Changing a nanobody against a ribosomal protein methyltransferase

The target is the 50S ribosomal protein L11 methyltransferase from a Chloroflexota bacterium, possibly just one domain of it.

Target sequence: MKIDLYIARGDAIAEDALTVIAEGASSAGLDDAAIETIEVASDDEARALRCLGSPTIRVEGLDIEYGEREPPETTSGDRYYSTPEGWRRLPTAGMVAFAIRETRARLGGGS

Starting nanobody, numbered sequentially along the chain: DVQLVESGGGLVQPGGSLRLSCAASESIAGIKVMAWYRQGPGEQRELVAVITKGDIAFYADSVKGRFTISRDNAKNMVYLLMSNLRPEDTAVYYCNRFMREPWGQGTQVTVSS

Structure prediction before any mutation:
């Protein structure tokens, strides 16, 4: 299972984003994930990469928040997630874990 | 600033193994994410592996199943155990905090028959 992390160049959130991904993956029992980190240096790169702001996290190509219903707008700027504690620069580990579990079910053919 | 010194590189046959070491000048116990990167000839530096403070590891797809990252906080060391090496693994390998600068000298790994 592949996880893609999009981070704006110089964004201090990078280590915390990786940590949340790790916590979510561990919680979902995912022990063989591959990771790719994509540094986004400009709005032009964000458009080419479909980056929805920093950090953007995709599991098997699907955004953990939007899934297949991604908005068309892209940015290399800050991204916020709607969490139980309000708007935050990071998803919760639970949001990551949920996306991983949903992806596992989808790839298993719905069984 | 934490100084990081990579070592353990060398010339190895395809299918061989190496263990890279990264010695830190200060405690790494509080560092949230340590990483190994590599840069092949004429290529951009790419992420190879990461390990969190909680010892959760992730790998680039190209090395998954062949490489193992670990950290020893008591010794202030980060390791990369590389097995089943291929010519495309030829690169200078760098240890650092995830997505941080500056970079050390790195350690050269050459996989050649």
């Amino acid at each position: 299972m592949k996880i893609d992390l999009y981070i704006a160049r110089g964004d201090a959130i990078a280590e915390d984003a990786l940590t949340v991904i790790a916590e979510g993956a561990s919680s979902a029992g995912l022990d063989d994930a591959a990771i790719e980190t994509i540094e986004v240096a400009s709005d032009d790169e964000a458009r080419a990469l479909r980056c929805l702001g920093s950090p953007t996290i995709r599991v098997e190509g699907l955004d953990i928040e939007y899934g297949e219903r991604e908005p068309p707008e892209t940015t290399s700027g800050d991204r916020y997630y709607s969490t139980p504690e309000g708007w935050r620069r990071l998803p919760t580990a639970g949001m990551v874990a949920f996306a991983i579990r949903e992806t596992r079910a989808r790839l298993g053919g719905g069984s | 600033d934490v100084q990081l010194v990579e070592s353990g590189g060398g010339l190895v046959q395809p299918g061989g193994s190496l263990r890279l070491s990264c010695a830190a000048s200060e405690s790494i116990a509080g560092i949230k994410v340590m990483a190994w990167y590599r840069q092949g000839p004429g290529e951009q530096r790419e992420l190879v592996a990461v390990i969190t403070k909680g010892d959760i590891a992730f790998y680039a797809d190209s090395v998954k199943g062949r490489f193992t990252i670990s950290r020893d906080n008591a010794k202030n060391m980060v390791y990369l155990l590389m097995s089943n090496l291929r010519p495309e693994d030829t690169a200078v390998y760098y240890c650092n905090r995830f997505m941080r600068e500056p970079w050390g000298q790195g350690t050269q790994v050459t996989v050649s028959s």

All structures and outcomes here are computed predictions, and no binding has been measured.

The first mutant changes the binder with Tyr59→Gly and Phe98→Tyr, and it comes out ahead of the starting design in the prediction. In CDR3, Phe98 rests against the target's Leu5, Ala14, Glu15, Leu18 and Thr37. Tyrosine keeps that packing and adds a hydrogen bond to Thr37, a plausible source of the gain, though the two changes are not tested apart. In CDR2, position 59 bonds to the target's Ile35 backbone to backbone, which glycine can still do. This mutant becomes the incumbent, the design to beat.

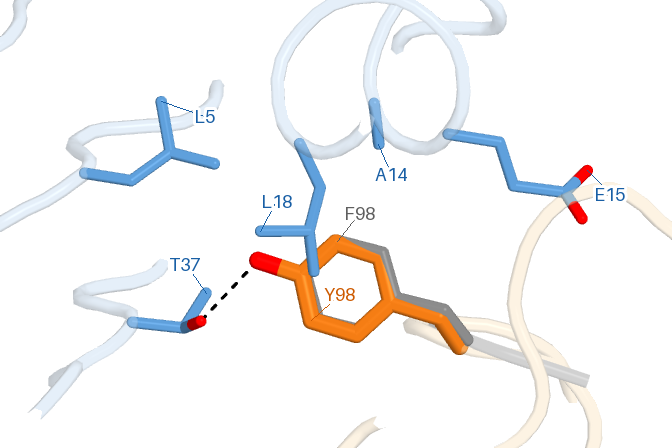
Phe98→Tyr beside the target's Leu5, Ala14, Glu15, Leu18 and Thr37, with the old side chain gray, the new one orange and target residues blue. Throughout, dashed lines are the polar contacts of just the one model drawn; a bond that most other predictions lack is treated as absent in the text.

Lys32→Tyr, Phe58→Leu and Gly59→Tyr together come out far behind the incumbent. Lys32, in the binder's CDR1, packs against the target's Glu15 and forms a salt bridge with Asp16, whereas uncharged tyrosine only grazes Asp16 and Thr19. Leu58 keeps phenylalanine's contacts with the target's Ile21, Ala22 and Ile35 but gives up Leu18, Ala25 and Ala33. Tyr59 retains the backbone bond. With both the salt bridge and some packing gone, the cause is ambiguous.

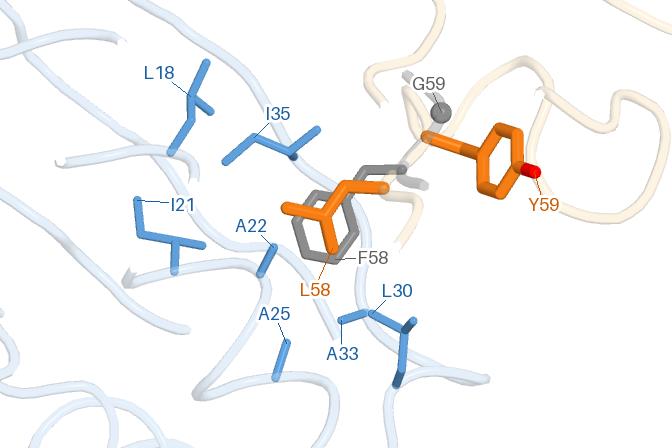
Phe58→Leu and Gly59→Tyr, with target residues including Leu18, Ile21, Ala22 and Ile35.

With Phe58→Trp and Arg97→Gly, the prediction puts the mutant far behind. The model cannot place it reliably, so only the old contacts are informative. Phe58 covers a hydrophobic patch on the target, where tryptophan may be too bulky. Arg97, in CDR3, forms a salt bridge with the target's Glu15 that glycine cannot supply.

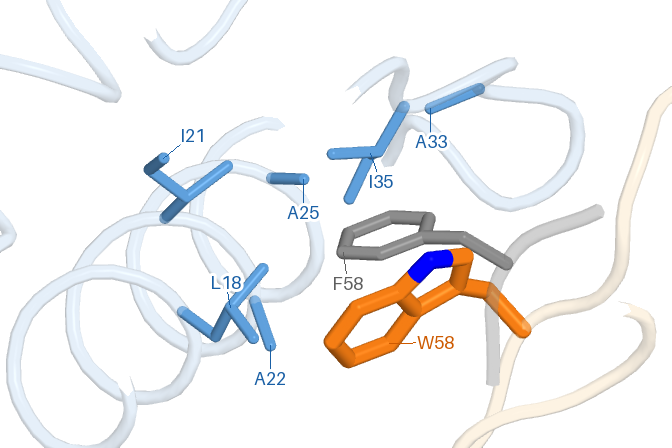
Phe58→Trp beside the target's Leu18, Ile21, Ala22, Ala25, Ala33 and Ile35.

The next mutant carries Lys32→Arg and Ile56→Thr, and it trails the incumbent by a wide margin. Its position on the target is uncertain. Arginine preserves the positive charge that pairs with the target's Asp16, but its longer, flat-ended side chain may fit differently. In CDR2, threonine offers less hydrophobic surface than isoleucine to the target's Ala22. Even modest substitutions can add up to a large predicted loss.

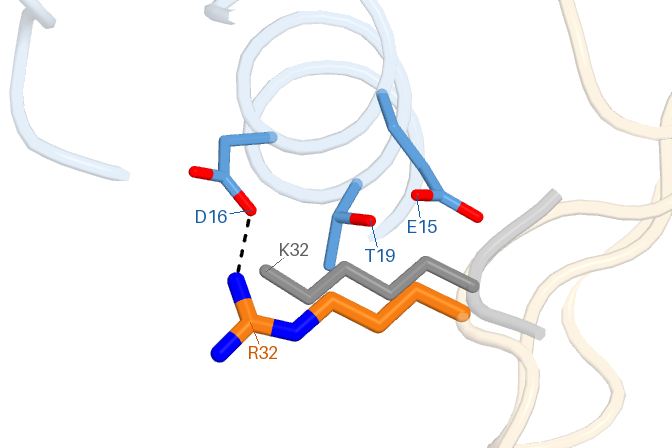
Lys32→Arg near the target's Glu15, Asp16 and Thr19.

Pairing Lys32→Tyr with Phe58→Ile also comes out far behind. Tyr32 still lies against the target's Glu15, but the salt bridge to Asp16 is gone, as is the backbone hydrogen bond from the binder's neighbouring Val33 to Glu15. Of the patch that phenylalanine covers, Ile58 reaches only Ala22. Both CDR1 and CDR2 appear to loosen their hold.

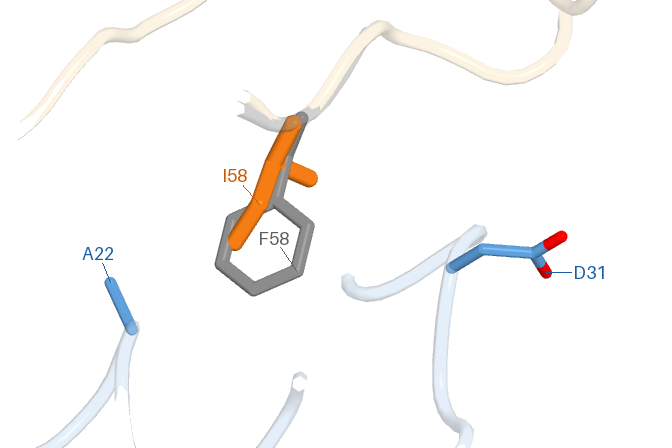
Phe58→Ile with the target's Ala22 and Asp31, the old binder laid onto the new pose.

Phe58→Leu, Gly59→Tyr and Arg100→Gly make a mutant that comes out ahead in the prediction. Leu58 touches less than phenylalanine did, just the target's Ala22 and Ile35, while the binder's Ile56 gains contact with Glu23 and Ser26. Tyr59 keeps the backbone bond to Ile35. Arg100, in CDR3, formed a salt bridge with the target's Glu15 in the starting design but has no steady contact in the incumbent, and glycine has none either.

The contacts do not clearly explain the gain. Still, the same changes at 58 and 59 appeared in the second mutant, so its poor showing probably reflects losing Lys32, keeping Arg100, or both. All three changes are carried forward in the new incumbent.

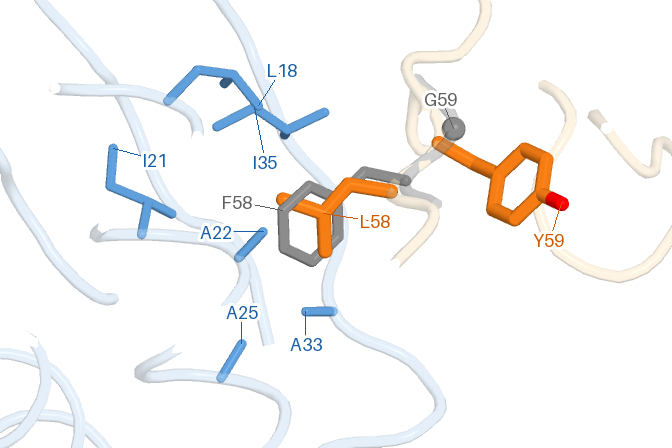
Phe58→Leu and Gly59→Tyr, with target residues including Ile21, Ala22 and Ile35.

A mutant combining Thr52→Tyr, Tyr98→Trp and Met99→Arg lands far behind, with no dependable placement on the target. Thr52, in CDR2, only brushes the target's Thr19 and Ala22. Tryptophan lacks the hydroxyl that Tyr98 offers to Thr37. Met99, in CDR3, lies against the target's Ile7, Thr37 and Glu39, and although arginine could in principle pair with Glu39, it is a poorer partner for Ile7. All three side chains grow, so crowding is possible.

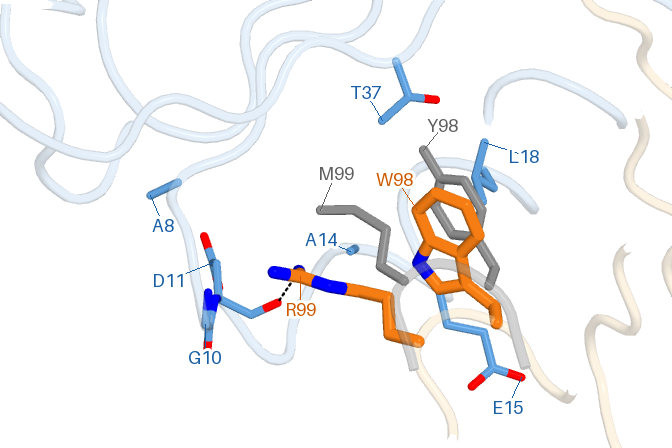
Tyr98→Trp and Met99→Arg, with target residues including Asp11, Ala14, Glu15 and Thr37.

For Lys32→Ala with Thr52→Phe, the predicted result is again far behind the incumbent. No trustworthy complex emerges. Alanine has neither the reach nor the charge to replace lysine against the target's Glu15 and Asp16, and phenylalanine puts a large ring where threonine only skims the target's helix.

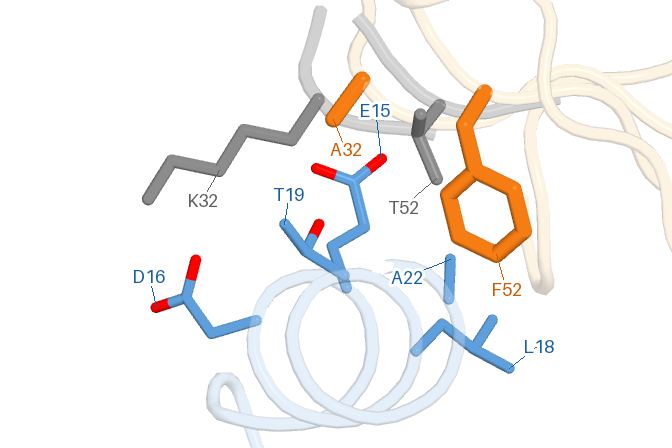
Lys32→Ala and Thr52→Phe beside the target's Glu15, Asp16, Leu18, Thr19 and Ala22.

Ile56→Pro and Tyr98→Asn leave the design far behind in the prediction. The binding geometry is unresolved. Proline constrains the backbone and may reshape the loop that holds Ile56 against the target's Ala22, Glu23 and Ser26. Asparagine can form hydrogen bonds, but it is probably too small and polar to replace a ring packed against the target's Leu5 and Leu18.

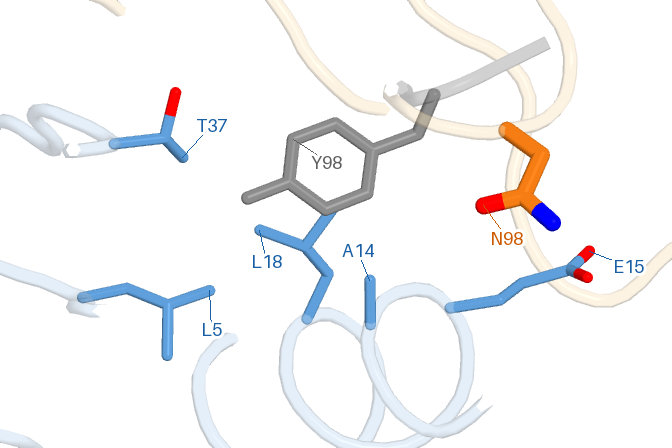
Tyr98→Asn among the target's Leu5, Ala14, Glu15, Leu18 and Thr37.

Next come Leu58→Lys and Arg97→Asp, which finish a long way behind. The model settles on no convincing arrangement, but chemistry suggests trouble at both sites. Lysine brings a charge to leucine's hydrophobic seat on the target's Ala22 and Ile35. Aspartate reverses the charge facing the target's Glu15, trading a salt bridge for likely repulsion.

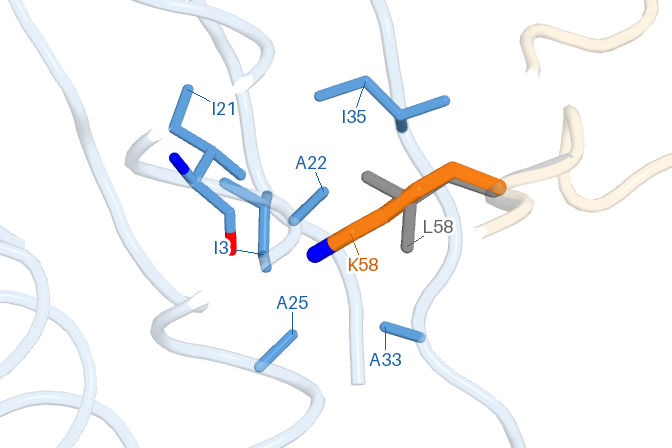
Leu58→Lys near the target's Ile21, Ala22 and Ile35, the mutant laid onto the earlier design's pose.

The prediction for Tyr59→Ile with Tyr98→His falls far behind the incumbent. Ile59 preserves the backbone bond to the target's Ile35, but His98 loses tyrosine's packing and its bond to Thr37, and merely grazes Glu15. The binder's Val33 also loses its bond to Glu15, and its Val50 leaves Leu18. New contacts from the binder's Leu47 to Ile35 and Leu58 to Ile21 evidently do not compensate. A smaller, more polar ring seems a poor match at 98.

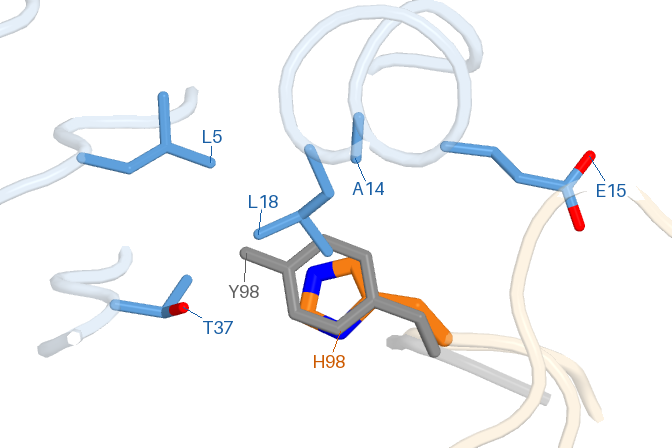
Tyr98→His with the target's Leu5, Ala14, Glu15, Leu18 and Thr37.

Ile31→Ser, Lys32→Tyr and Ile56→Lys come out far behind as a set. In the binder's CDR1, serine gives up Ile31's faint touch on the target's Glu15, Tyr32 again forfeits the salt bridge to Asp16, and Val33 slips off Leu18. Lys56 keeps contact with the target's Ala22 and Ser26 but loses Glu23, forming no salt bridge despite their opposite charges. The missing Lys32 is a recurring suspect, though never the only change.

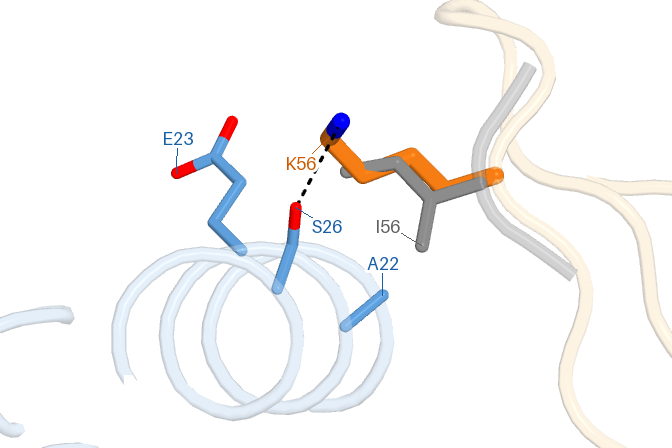
Ile56→Lys beside the target's Ala22, Glu23 and Ser26.

With Ile31→Lys and Gly100→Arg, the mutant comes out behind in the prediction. Neither new side chain makes steady contact with the target. The binder's Met99 regains a contact with Ala14, but Lys32 loses its packing on Glu15 and Asp16 along with its salt bridge. Extra positive charge near an acidic surface does not necessarily find a partner, and here it may disturb an existing pair.

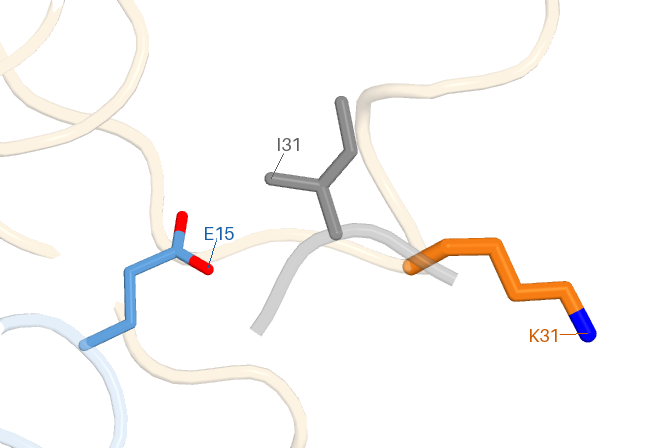
Ile31→Lys near the target's Glu15.

Bringing Lys32→Tyr and Tyr98→Trp together puts the design far behind. The model gives no reliable complex. The changes remove the charge that meets the target's Asp16 and the hydroxyl suited to Thr37, and larger aromatic side chains apparently cannot make up for those specific interactions.

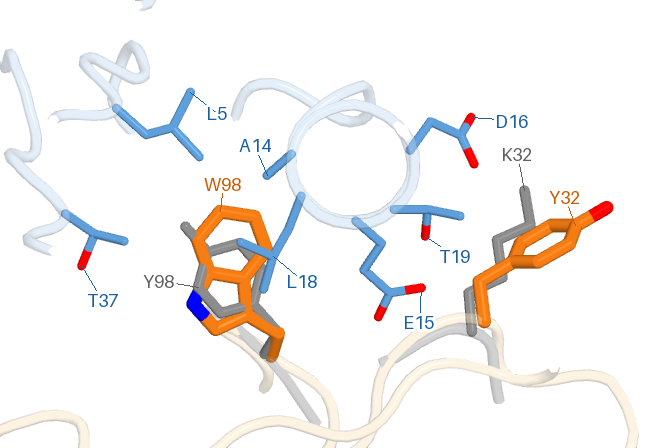
Tyr98→Trp and Lys32→Tyr, with target residues including Glu15, Asp16, Leu18 and Thr37.

The mutant with Leu58→Phe and Tyr59→Val ends up far behind the incumbent. Phe58 recovers its broad coverage of the target's Leu18, Ile21, Ala22, Ala25, Ala33 and Ile35, and Val59 keeps the backbone bond. Elsewhere, the binder's Lys32 stops packing against Asp16 and its Ile56 leaves Glu23. These small losses hardly explain so large a drop, but wider contact at one position clearly does not guarantee a better prediction.

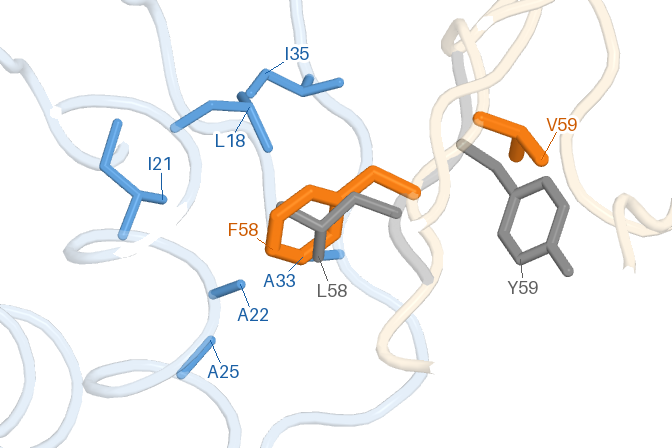
Leu58→Phe and Tyr59→Val with the target's Leu18, Ile21, Ala22, Ala25, Ala33 and Ile35.

Val33→Ile plus Ile56→Asp comes out behind. The binder's Ile33 still touches the target's Glu15 but loses valine's backbone bond to it and the packing on Leu18. Asp56 gains a hydrogen bond to the target's Ser26 while placing a negative charge near Glu23, which probably works against it. The binder's Tyr59 adds a backbone bond to the target's Ala33, but its Val50 leaves Leu18 and its framework Lys64 loses a bond to the backbone of the target's Asp32.

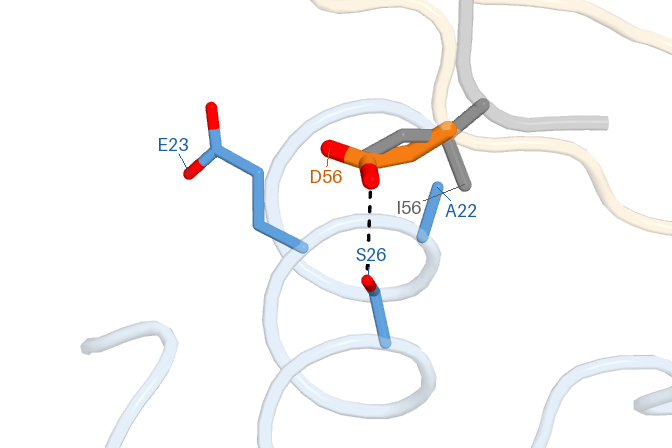
Ile56→Asp beside the target's Ala22, Glu23 and Ser26.

Under Leu58→Ser and Tyr98→Phe, the prediction drops far behind, and the binder's placement becomes uncertain. Serine is small and polar where leucine meets the target's Ala22 and Ile35, and phenylalanine cannot hydrogen bond to Thr37. Since Phe98 packed well in the starting design, serine may be the more disruptive change, though this mutant cannot separate them.

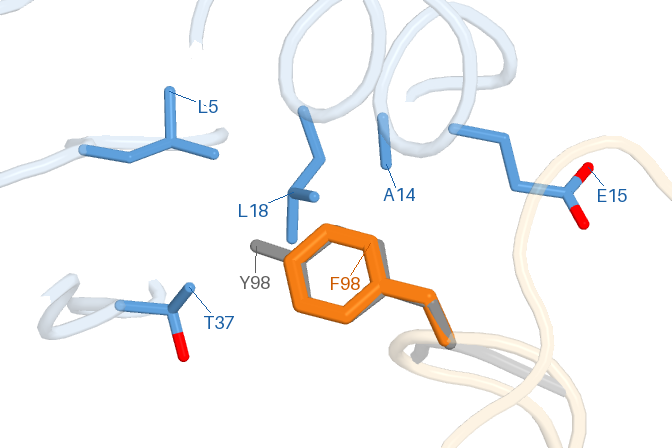
Tyr98→Phe among the target's Leu5, Ala14, Glu15, Leu18 and Thr37.

Thr52→Ser with Tyr59→Trp comes out far behind in the prediction. Serine loses threonine's light touch on the target's Thr19 and Ala22, while Trp59 maintains the backbone bond to Ile35. So little changes at the interface that the contacts leave this result unexplained.

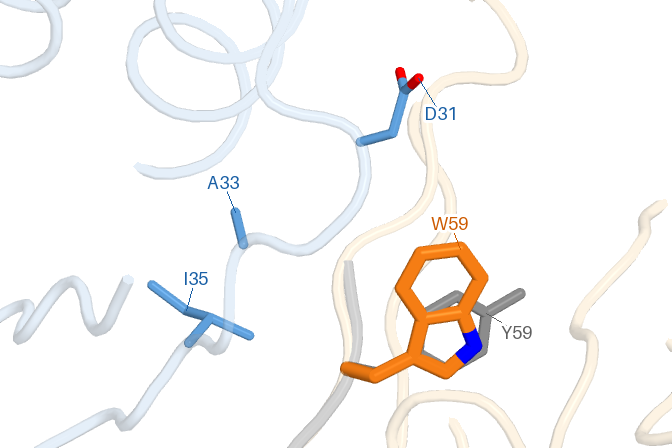
Tyr59→Trp near the target's Asp31, Ala33 and Ile35.

The best design overall is the sixth mutant, which comes out far ahead of the start and has a confidently predicted interface. Its net changes are Phe58→Leu, Phe98→Tyr and Arg100→Gly, with position 59 back at its original tyrosine.

Final nanobody: DVQLVESGGGLVQPGGSLRLSCAASESIAGIKVMAWYRQGPGEQRELVAVITKGDIALYADSVKGRFTISRDNAKNMVYLLMSNLRPEDTAVYYCNRYMGEPWGQGTQVTVSS

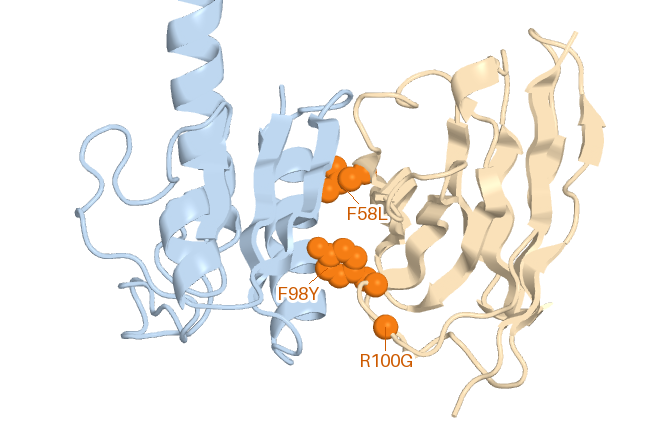
The whole final complex, with the target pale blue, the binder pale orange and side chains that differ from the start as orange spheres.

Because every mutant combines changes, the lessons about single positions are inferences. The predictions favor a binder that meets the target's acidic Glu15 and Asp16 with Arg97 and Lys32, while Val33 bonds to Glu15 through its backbone and joins Val50 against Leu18. They favor tyrosine at 98, with a ring for the target's Leu5, Ala14 and Leu18 and a hydroxyl for Thr37, and a flexible, nonpolar Met99 beside it against Ile7.

In CDR2, the favored residues are the medium-sized hydrophobic Ile56 and Leu58, over the target's Ala22 and, for leucine, Ile35. Position 59 bonds to Ile35 through its backbone with every residue seen there, yet only tyrosine and glycine appear in designs that come out ahead. The framework residues Asp61 and Lys64 extend the interface along the target's Asp32 to Ala34.

The predictions argue against replacing Lys32 or Arg97, putting charged or small polar residues at 56 or 58, and exchanging Tyr98 for a larger or smaller side chain. They give no reason to move away from Thr52, or to add positive charge at 31 and 100 that finds no steady partner on the target.